The target was the DUF4279 domain-containing protein from Zooshikella ganghwensis.

Target sequence: MIMKNSTVKTYFLVADFSISTDEVSKILCLKPSDCANKAEIKNNQIGEPFKVINSYWELSLSTDTDPDLENYIINLIDILKERSSNINNLQKIAPNSELNIMLNVTIKPNCSFPGLLLSPKHMKFLVEHNINLVIDFM

Starting binder sequence: GLEESFEAIAELYAILSSPDGDEEQVEATAERLADAAEAIGDEEDFQRVIRALKRVMKKLPNAYAFIIRKIIGRVERRHNR

Co-folded model of the target and the binder:
Amino acid sequence: MIMKNSTVKTYFLVADFSISTDEVSKILCLKPSDCANKAEIKNNQIGEPFKVINSYWELSLSTDTDPDLENYIINLIDILKERSSNINNLQKIAPNSELNIMLNVTIKPNCSFPGLLLSPKHMKFLVEHNINLVIDFM
Amino acid sequence: GLEESFEAIAELYAILSSPDGDEEQVEATAERLADAAEAIGDEEDFQRVIRALKRVMKKLPNAYAFIIRKIIGRVERRHNR
């Protein structure tokens, strides 16, 4: 009920790697929600083609409800924590890759932002694996 | 200046939304933008450039938020130097 608000799009993003997206999936033991190799031709949301400038691999969690932002991010981090050794291996094999948790927030004039608390335990995990937390407000 | 900054942003969007774009074009355009934005003296005009870059992110695939954010960082660092 309180969540009639700002829109938040949250996802884990691995970017700027030279190995294939299939190899990223194999190393992480995770199925991406979207990915593309550099130079691949893809269609955007309205069907227009573009060439992928840098390889990317992203994971968004499926939900059939309107999730609390905090729970969504915690669930995403917990999935990644189960893959701690896999993430370490990825960073050895693809050391130039950038790992990010992305929050894209659209603030509506008369809406509240639900707030976010990241525990020291979760922040420690992000730091130990060089995972950026990127928050963009629109 | 401001006009050159907006021209570079429009070009950046065109490159990133085209099947013919490449990384060299993106980098060259990002550097032109950083040069043009560095010359902006008026703080509100500078923030208009930053807001325009953020609007471009909304029109692009999720993965390109990463690219645009790196460009914003470059532009901000050179402006604040």
């Amino acid at each position: 009920m309180i969540m009639k608000n700002s829109t938040v799009k949250t996802y884990f993003l691995v970017a700027d790697f030279s190995i294939s997206t299939d190899e990223v999936s194999k190393i992480l033991c995770l199925k991406p929600s979207d990915c593309a190799n550099k130079a691949e031709i893809k269609n955007n949301q309205i069907g227009e083609p573009f060439k992928v400038i840098n390889s990317y691999w992203e994971l968004s969690l499926s939900t059939d409800t309107d999730p609390d932002l905090e729970n969504y991010i915690i669930n995403l981090i917990d999935i990644l924590k189960e893959r701690s050794s896999n993430i370490n291996n990825l960073q050895k094999i693809a050391p130039n890759s950038e790992l990010n948790i992305m929050l894209n927030v659209t603030i509506k004039p008369n809406c509240s932002f639900p707030g976010l608390l990241l525990s020291p335990k979760h922040m420690k995990f992000l730091v130990e694996h060089n995972i950026n937390l990127v928050i963009d407000f629109m | 200046g401001l006009e050159e900054s907006f021209e570079a942003i429009a070009e950046l969007y065109a490159i990133l939304s085209s099947p013919d774009g490449d990384e060299e074009q993106v980098e060259a355009t990002a550097e032109r933008l950083a040069d043009a934005a560095e010359a902006i003296g008026d703080e509100e005009d500078f923030q208009r450039v930053i807001r325009a870059l953020k609007r471009v992110m909304k029109k692009l695939p999720n993965a390109y938020a990463f690219i645009i954010r790196k460009i914003i960082g470059r532009v901000e660092r050179r402006h604040n130097r």

All structures and effects on binding described here came from computational prediction, not from laboratory measurement.

Trial 1 applied Pro19Glu + Arg69Tyr to the starting binder, which served as the current lead. Pro19, in a loop, had rested against target Pro49, while Arg69, in helix 4, had lain against target Val134 and formed a salt bridge with target Asp136. The variant was predicted to bind worse and could not be placed reliably on the target. Losing either the rigid proline or the charge pair could have been responsible, since the edits were not tested separately.

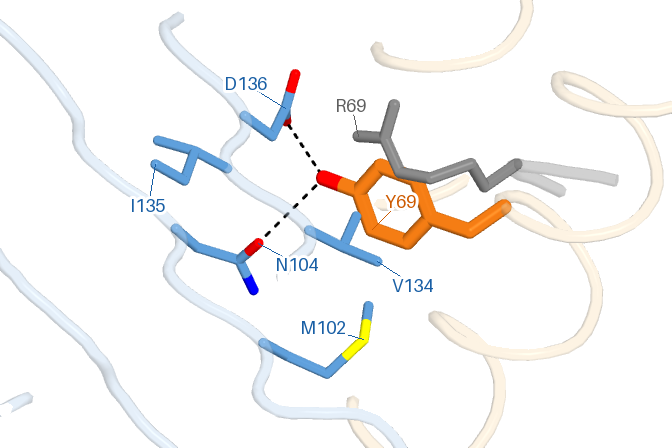
Arg69Tyr near target Met102, Val134 and Asp136, with the old side chain in gray, the new one in orange and target residues in blue. Only one of the repeated predictions is pictured each time, with dashes for its possible hydrogen bonds; the text counts only contacts that most of the models share.

Trial 2 made the edit Asp20Thr at a loop residue that had only grazed target Lys51. Predicted binding was essentially unchanged. Threonine was just as marginal a contact, suggesting that the negative charge had contributed little despite the nearby lysine.

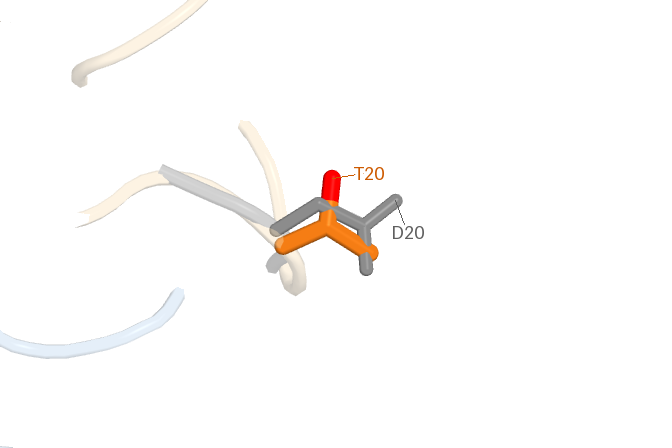
Asp20Thr, with no target residue close enough to be drawn.

In trial 3, Lys54Asn altered a helix 3 residue at the fringe of target Asp136, Phe137 and Met138. The edit was computed to be unfavorable, and no dependable binding arrangement emerged. Asparagine may have been too short to reach this strand, although the faint original contacts did not clearly explain the result.

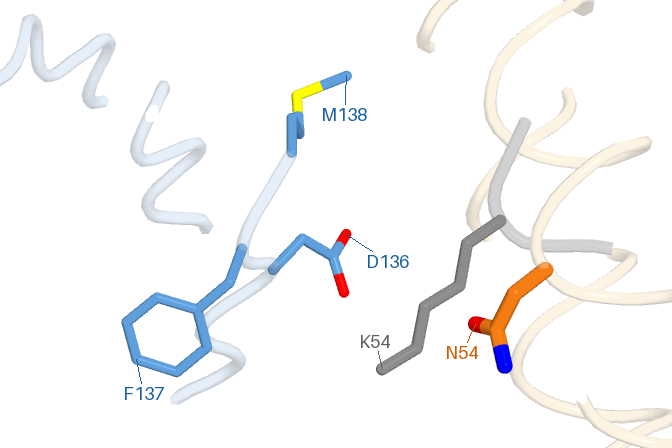
Lys54Asn beside target Asp136, Phe137 and Met138.

Trial 4 introduced Ala63Gly in helix 4, removing a methyl group that had pressed against target Tyr56. The modelled interface improved, and the variant became the current lead. Gly63 made only light contact with target Leu13, Tyr56 and Glu58, but binder Tyr64 gained packing against target Val52 and Tyr56, and binder Leu16 reached target Ile53. Glycine usually costs helix stability, but here it probably let the helix settle closer to the target's strands.

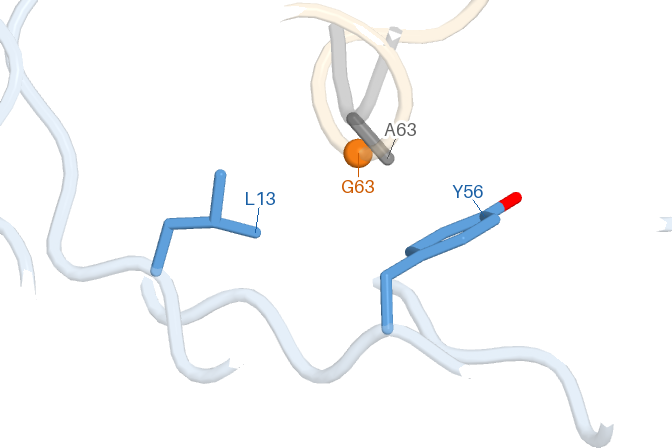
Ala63Gly beside target Leu13 and Tyr56.

Trial 5 tested Phe66Tyr in helix 4, where the phenyl ring had lain against target Ala15, Asp16 and Glu98. This edit was predicted to impair binding. Tyr66 stayed against Ala15 and Asp16 and hydrogen-bonded to the latter, but no longer contacted Glu98. In this arrangement, the new bond may not have repaid the cost of stripping water from the hydroxyl.

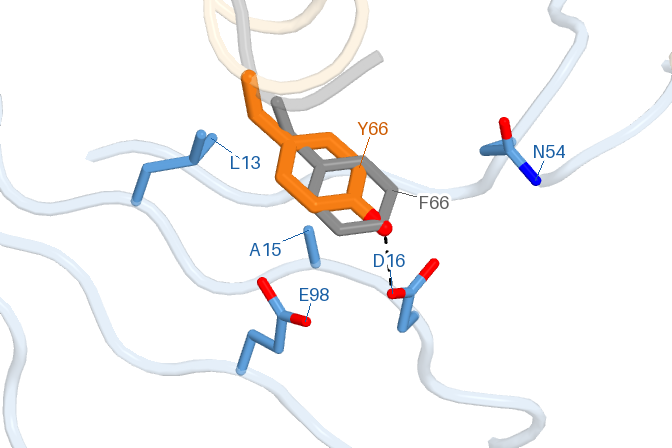
Phe66Tyr among target Leu13, Ala15, Asp16 and Glu98.

Trial 6 examined Gly63Thr, at the glycine that had skimmed target Leu13, Tyr56 and Glu58. The modelled interface deteriorated sharply, leaving the binder's placement uncertain. Together with the earlier preference for glycine over alanine, this suggested that the site had very little room, least of all for a branched side chain.

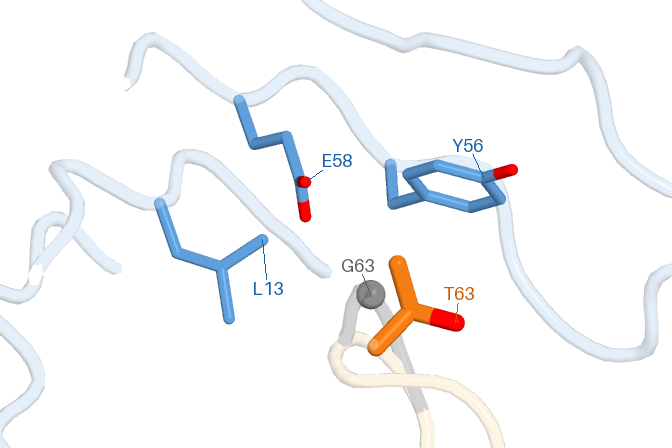
Gly63Thr facing target Leu13, Tyr56 and Glu58.

In trial 7, Asn62Asp placed a negative charge at the start of helix 4. Asn62 had contacted target Lys9, Tyr11 and Glu58, hydrogen-bonding to Lys9 and Glu58 and, through its backbone, to Tyr11. The variant was predicted to bind better and became the current lead, now carrying Asn62Asp + Ala63Gly. Asp62 formed a salt bridge with Lys9 and kept the Tyr11 contacts. Binder Gly63 gained a backbone hydrogen bond to target Glu58, and binder Phe66 reached target Asn100 and Met102. These gains apparently outweighed the repulsion between Asp62 and Glu58.

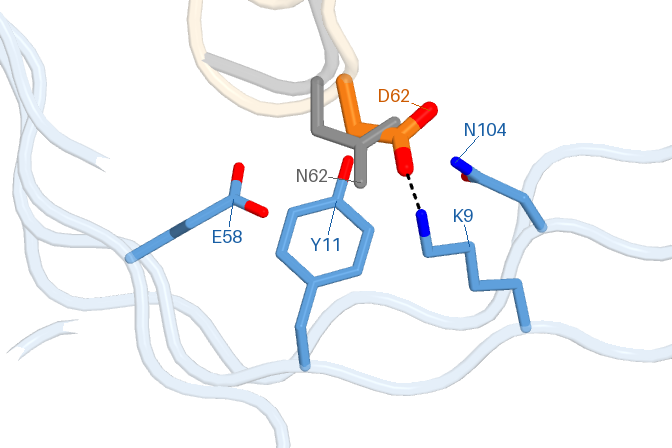
Asn62Asp near target Lys9, Tyr11 and Glu58.

Trial 8 made the edit Ile67Leu at a helix 4 residue that had nestled against target Ile53 and Asn54. The exchange was computed to be unfavorable. Leu67 merely brushed Asn54. Although binder Glu23 gained a hydrogen bond to that residue, binder Tyr64 lost target Val52, and binder Phe66 lost target Leu13 and Met102. Because the two isomers are similarly hydrophobic, the position of the branch probably mattered for seating the helix.

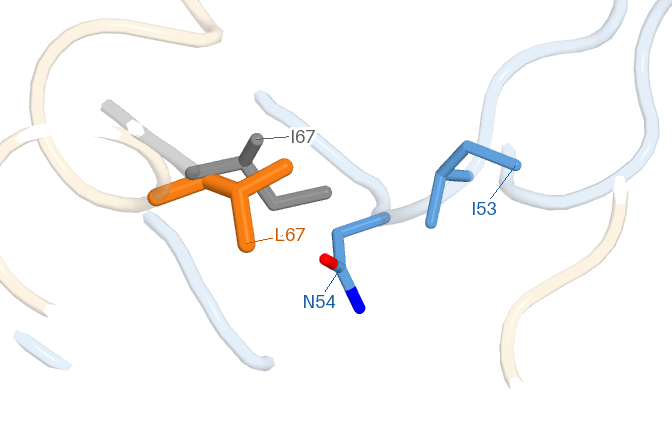
Ile67Leu beside target Ile53 and Asn54.

Trial 9 introduced Met57Lys in helix 3, where methionine had made a nonpolar contact with target Met138. A large loss of binding was predicted. Lys57 formed a salt bridge with target Asp136 in place of that contact, and binder Glu23 and Phe66 picked up target Asn54. However, binder Lys54 lost a hydrogen bond to the backbone of target Phe137, and Phe66 left target Asn100 and Met102. The charge pair seemed a poor substitute for the methionine's fit.

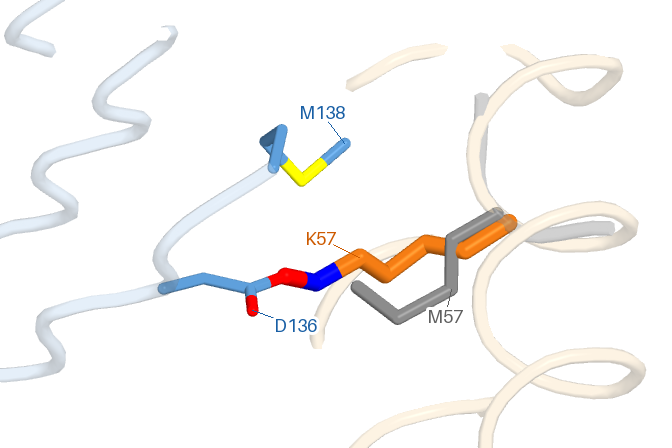
Met57Lys near target Asp136 and Met138.

In trial 10, Ser17Asp changed a helix 1 residue that had made glancing contact with target Pro49 and Phe50. The modelled interface was about as good as before, so the edit was not kept. Asp17 contacted and hydrogen-bonded to target Asn44, and binder Glu23 gained a hydrogen bond to target Asn54. Such peripheral bonds may have done little more than replace bonds to water.

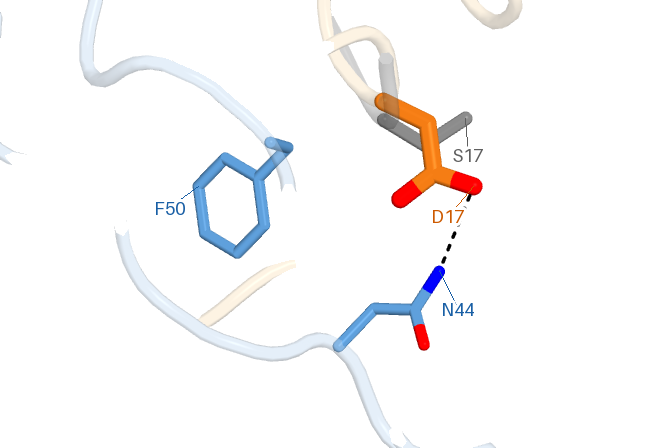
Ser17Asp near target Asn44 and Phe50.

Trial 11 repeated Phe66Tyr, now in the presence of binder Asp62, with the ring lying against target Leu13, Ala15, Asn100 and Met102. This time the edit was computed to be neutral, and phenylalanine was retained. Tyr66 preserved all of that packing and added contact and a hydrogen bond with target Glu98. The hydroxyl's cost thus appeared to depend on how the ring was seated, though it brought no benefit in either setting.

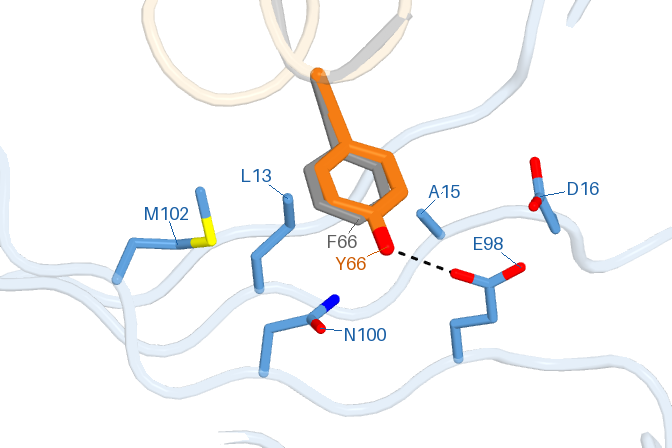
Phe66Tyr among target Leu13, Ala15, Glu98, Asn100 and Met102.

Trial 12 tested Met57Trp at the methionine that had leaned on target Met138. The variant was predicted to bind far worse. Trp57 contacted both Asp136 and Met138 of the target, and binder Pro61 reached target Tyr56, but binder Glu23, Tyr64 and Phe66 lost their packing with target Ile53, Phe50 and Leu13, respectively. The bulky ring probably shifted the binder as a whole. Taken with the lysine result, this pointed to a need for a slender, uncharged side chain.

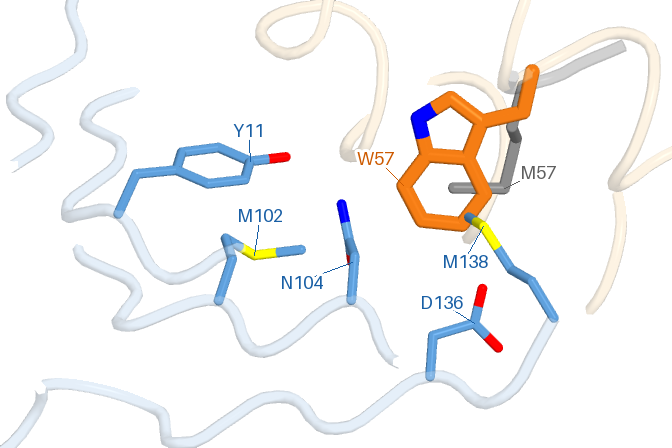
Met57Trp near target Tyr11, Met102, Asp136 and Met138.

Trial 13 combined Glu23Val + Asp62Glu. Glu23, in helix 2, had formed a salt bridge with target Lys38 and rested on target Ile53. Asp62 had paired with target Lys9 and engaged target Tyr11, close to the like charge of target Glu58. Together the edits were computed to be strongly unfavorable, and no trustworthy model of the complex resulted. The longer acid at position 62 may have upset the balance between Lys9 and Glu58, but its effect could not be separated from that of the valine.

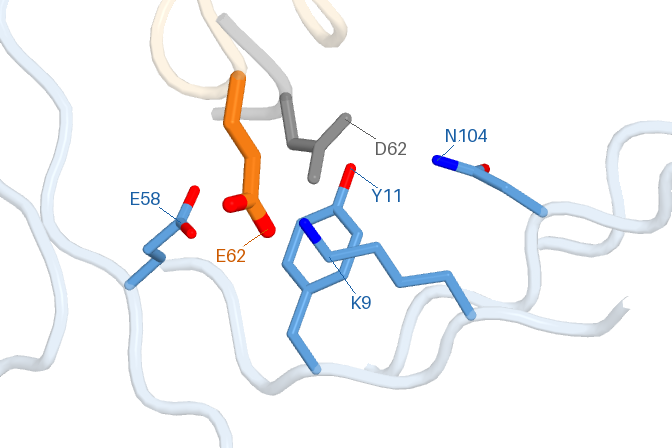
Asp62Glu, with the variant superimposed on the earlier design's pose, near target Lys9, Tyr11 and Glu58.

Trial 14 introduced Lys54His + Tyr64Gln. Lys54 had hydrogen-bonded to the backbone of target Phe137. Tyr64, in helix 4, had lain against target Phe50, Val52, Ile53 and Tyr56 while hydrogen-bonding to the backbone of target Lys51 and Ile53. The pair was predicted to improve binding, and both edits were carried into the current lead. His54 hydrogen-bonded to target Asp136 and sat against it and target Met138, while Gln64 kept the Phe50 contact and the bonds to the target backbone.

Elsewhere in this variant, binder Met57 gained contact with target Asp136, and binder Asp62 with target Glu58. Asp62 lost its packing against target Lys9, though not the salt bridge, and the backbone bonds from binder Asp62 to target Tyr11 and from binder Gly63 to target Glu58 disappeared. Histidine may have fitted the Asp136 strand better, or glutamine may have supplied the same hydrogen bonds with less bulk, but neither edit could be credited alone.

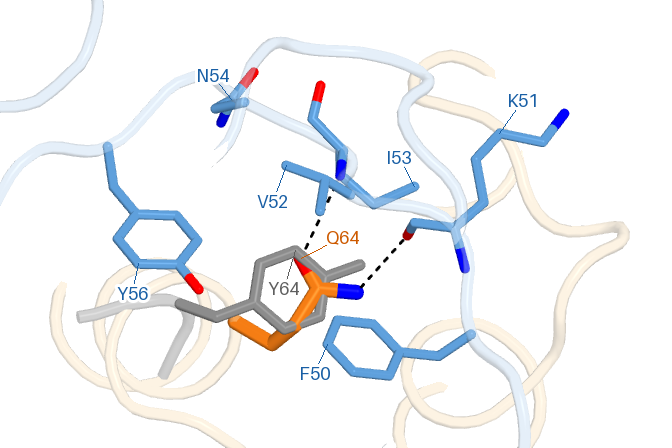
Tyr64Gln beside target Phe50, Lys51, Val52, Ile53 and Tyr56.

In trial 15, Gly73Asp altered a helix 4 position with no consistent target contact. The edit was predicted to leave binding much as it was and was not adopted. Asp73 also stayed clear of the target, which probably explained why the added charge mattered so little.

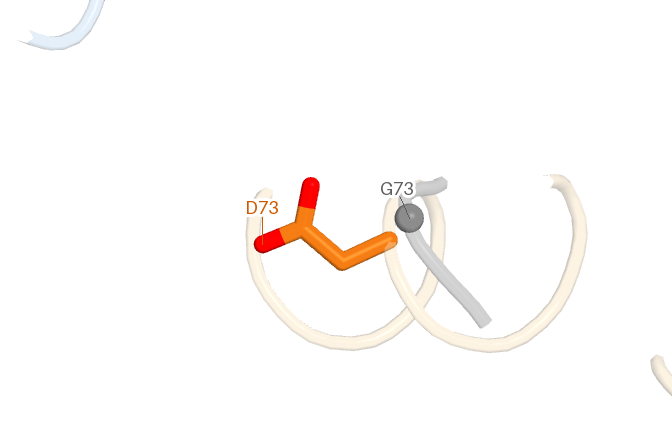
Gly73Asp, with no target residue near enough to be shown.

Trial 16 tested Glu23Ala, removing the side chain that had paired with target Lys38 and contacted target Ile53. The modelled interface neither improved nor deteriorated appreciably, and glutamate was retained. Ala23 had only a faint contact with Ile53, so the salt bridge appeared dispensable in this lead. That cast some suspicion on Asp62Glu in trial 13, although both the lead and the replacement at position 23 had differed there.

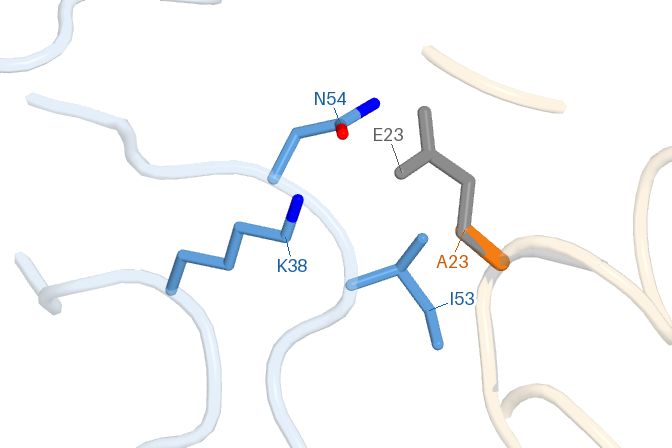
Glu23Ala near target Lys38, Ile53 and Asn54.

Trial 17 combined Phe6Leu + Gly73Asp, in helices 1 and 4, where neither original residue had engaged the target steadily. The variant was predicted to bind about as well as the current lead, which stayed in place. Neither new side chain formed a lasting target contact, consistent with both lying outside the interface.

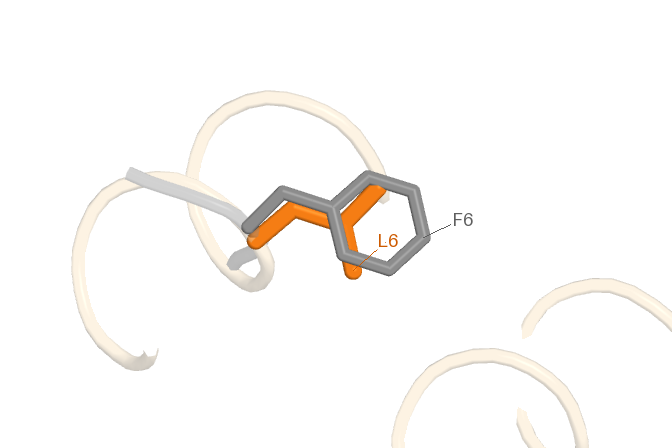
Phe6Leu, with no target residue within drawing range.

Trial 18 examined Phe6Leu alone, again at a residue without regular target contact. It was computed to be neutral and was not kept. Leu6 remained away from the target, and the separate results for Phe6Leu and Gly73Asp argued against opposing effects having cancelled in the combination.

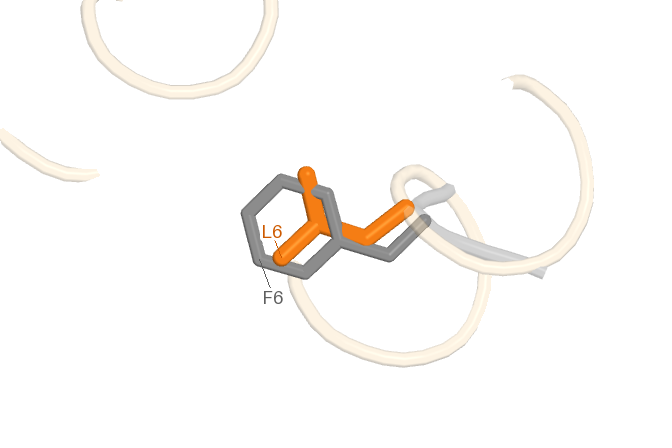
Phe6Leu as a single edit, with no target residue close enough to appear.

Trial 19 made the edit Ser17Leu at the serine bordering target Pro49 and Phe50. The modelled interface deteriorated. Leu17 only skirted target Asn44, Pro49 and Phe50, so the contacts offered no clear explanation. As aspartate had been tolerated in an earlier lead, this edge site may have suited a small or polar residue better than a hydrophobic one with no pocket to fill.

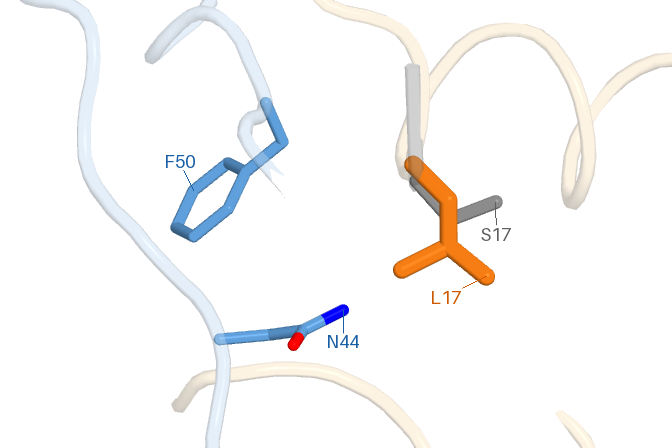
Ser17Leu near target Asn44 and Phe50.

The best design overall was the one from trial 14, carrying Lys54His + Asn62Asp + Ala63Gly + Tyr64Gln. It was predicted to bind far better than the starting binder, and its interface was modelled with confidence.

Final binder sequence: GLEESFEAIAELYAILSSPDGDEEQVEATAERLADAAEAIGDEEDFQRVIRALHRVMKKLPDGQAFIIRKIIGRVERRHNR

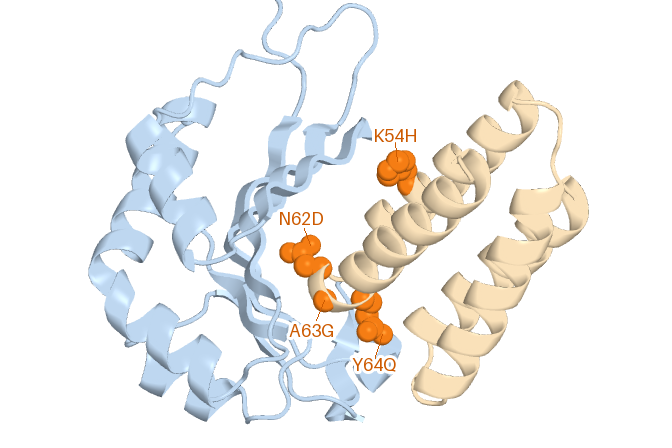
The final complex, with the target in pale blue, the binder in pale orange and side chains differing from the start as orange spheres.

Overall, the predictions favored a binder whose helix 4 sat closely against the target's strands. They preferred aspartate at binder position 62, paired with target Lys9, and glycine at 63, near target Tyr56. Position 64 hydrogen-bonded to the backbone of target Lys51 and Ile53, a role that glutamine filled as tyrosine had. Phenylalanine suited position 66, over target Leu13, Ala15, Asn100 and Met102, and isoleucine suited position 67, against target Ile53. Binder Arg69 formed a salt bridge with target Asp136, and binder Lys70 with target Asp16 and Glu98, though neither was tested alone.

On helix 3, the predictions favored slender, nonpolar methionine at position 57 against target Met138, with His54, favored together with Gln64, bonding to target Asp136. Binder Lys58 and Pro61 added packing against target Met138 and Phe50, respectively. At the other flank, binder Ser18 and Gly21 made backbone hydrogen bonds to target Lys51, binder Pro19 met target Pro49, and binder Val26 met target Ile53. The edits tested singly at binder positions 6, 20, 23 and 73 made little predicted difference.

The predictions argued against added bulk at binder position 63, lysine or tryptophan at 57, leucine at 17 or 67, and asparagine at 54, while tyrosine at 66 was at best neutral. Pro19Glu + Arg69Tyr and Glu23Val + Asp62Glu were disfavored as pairs. Extra hydrogen bonds or salt bridges did not by themselves improve predicted binding, and the models generally favored edits that preserved the packing of binder Phe66 and the close seating of its helix.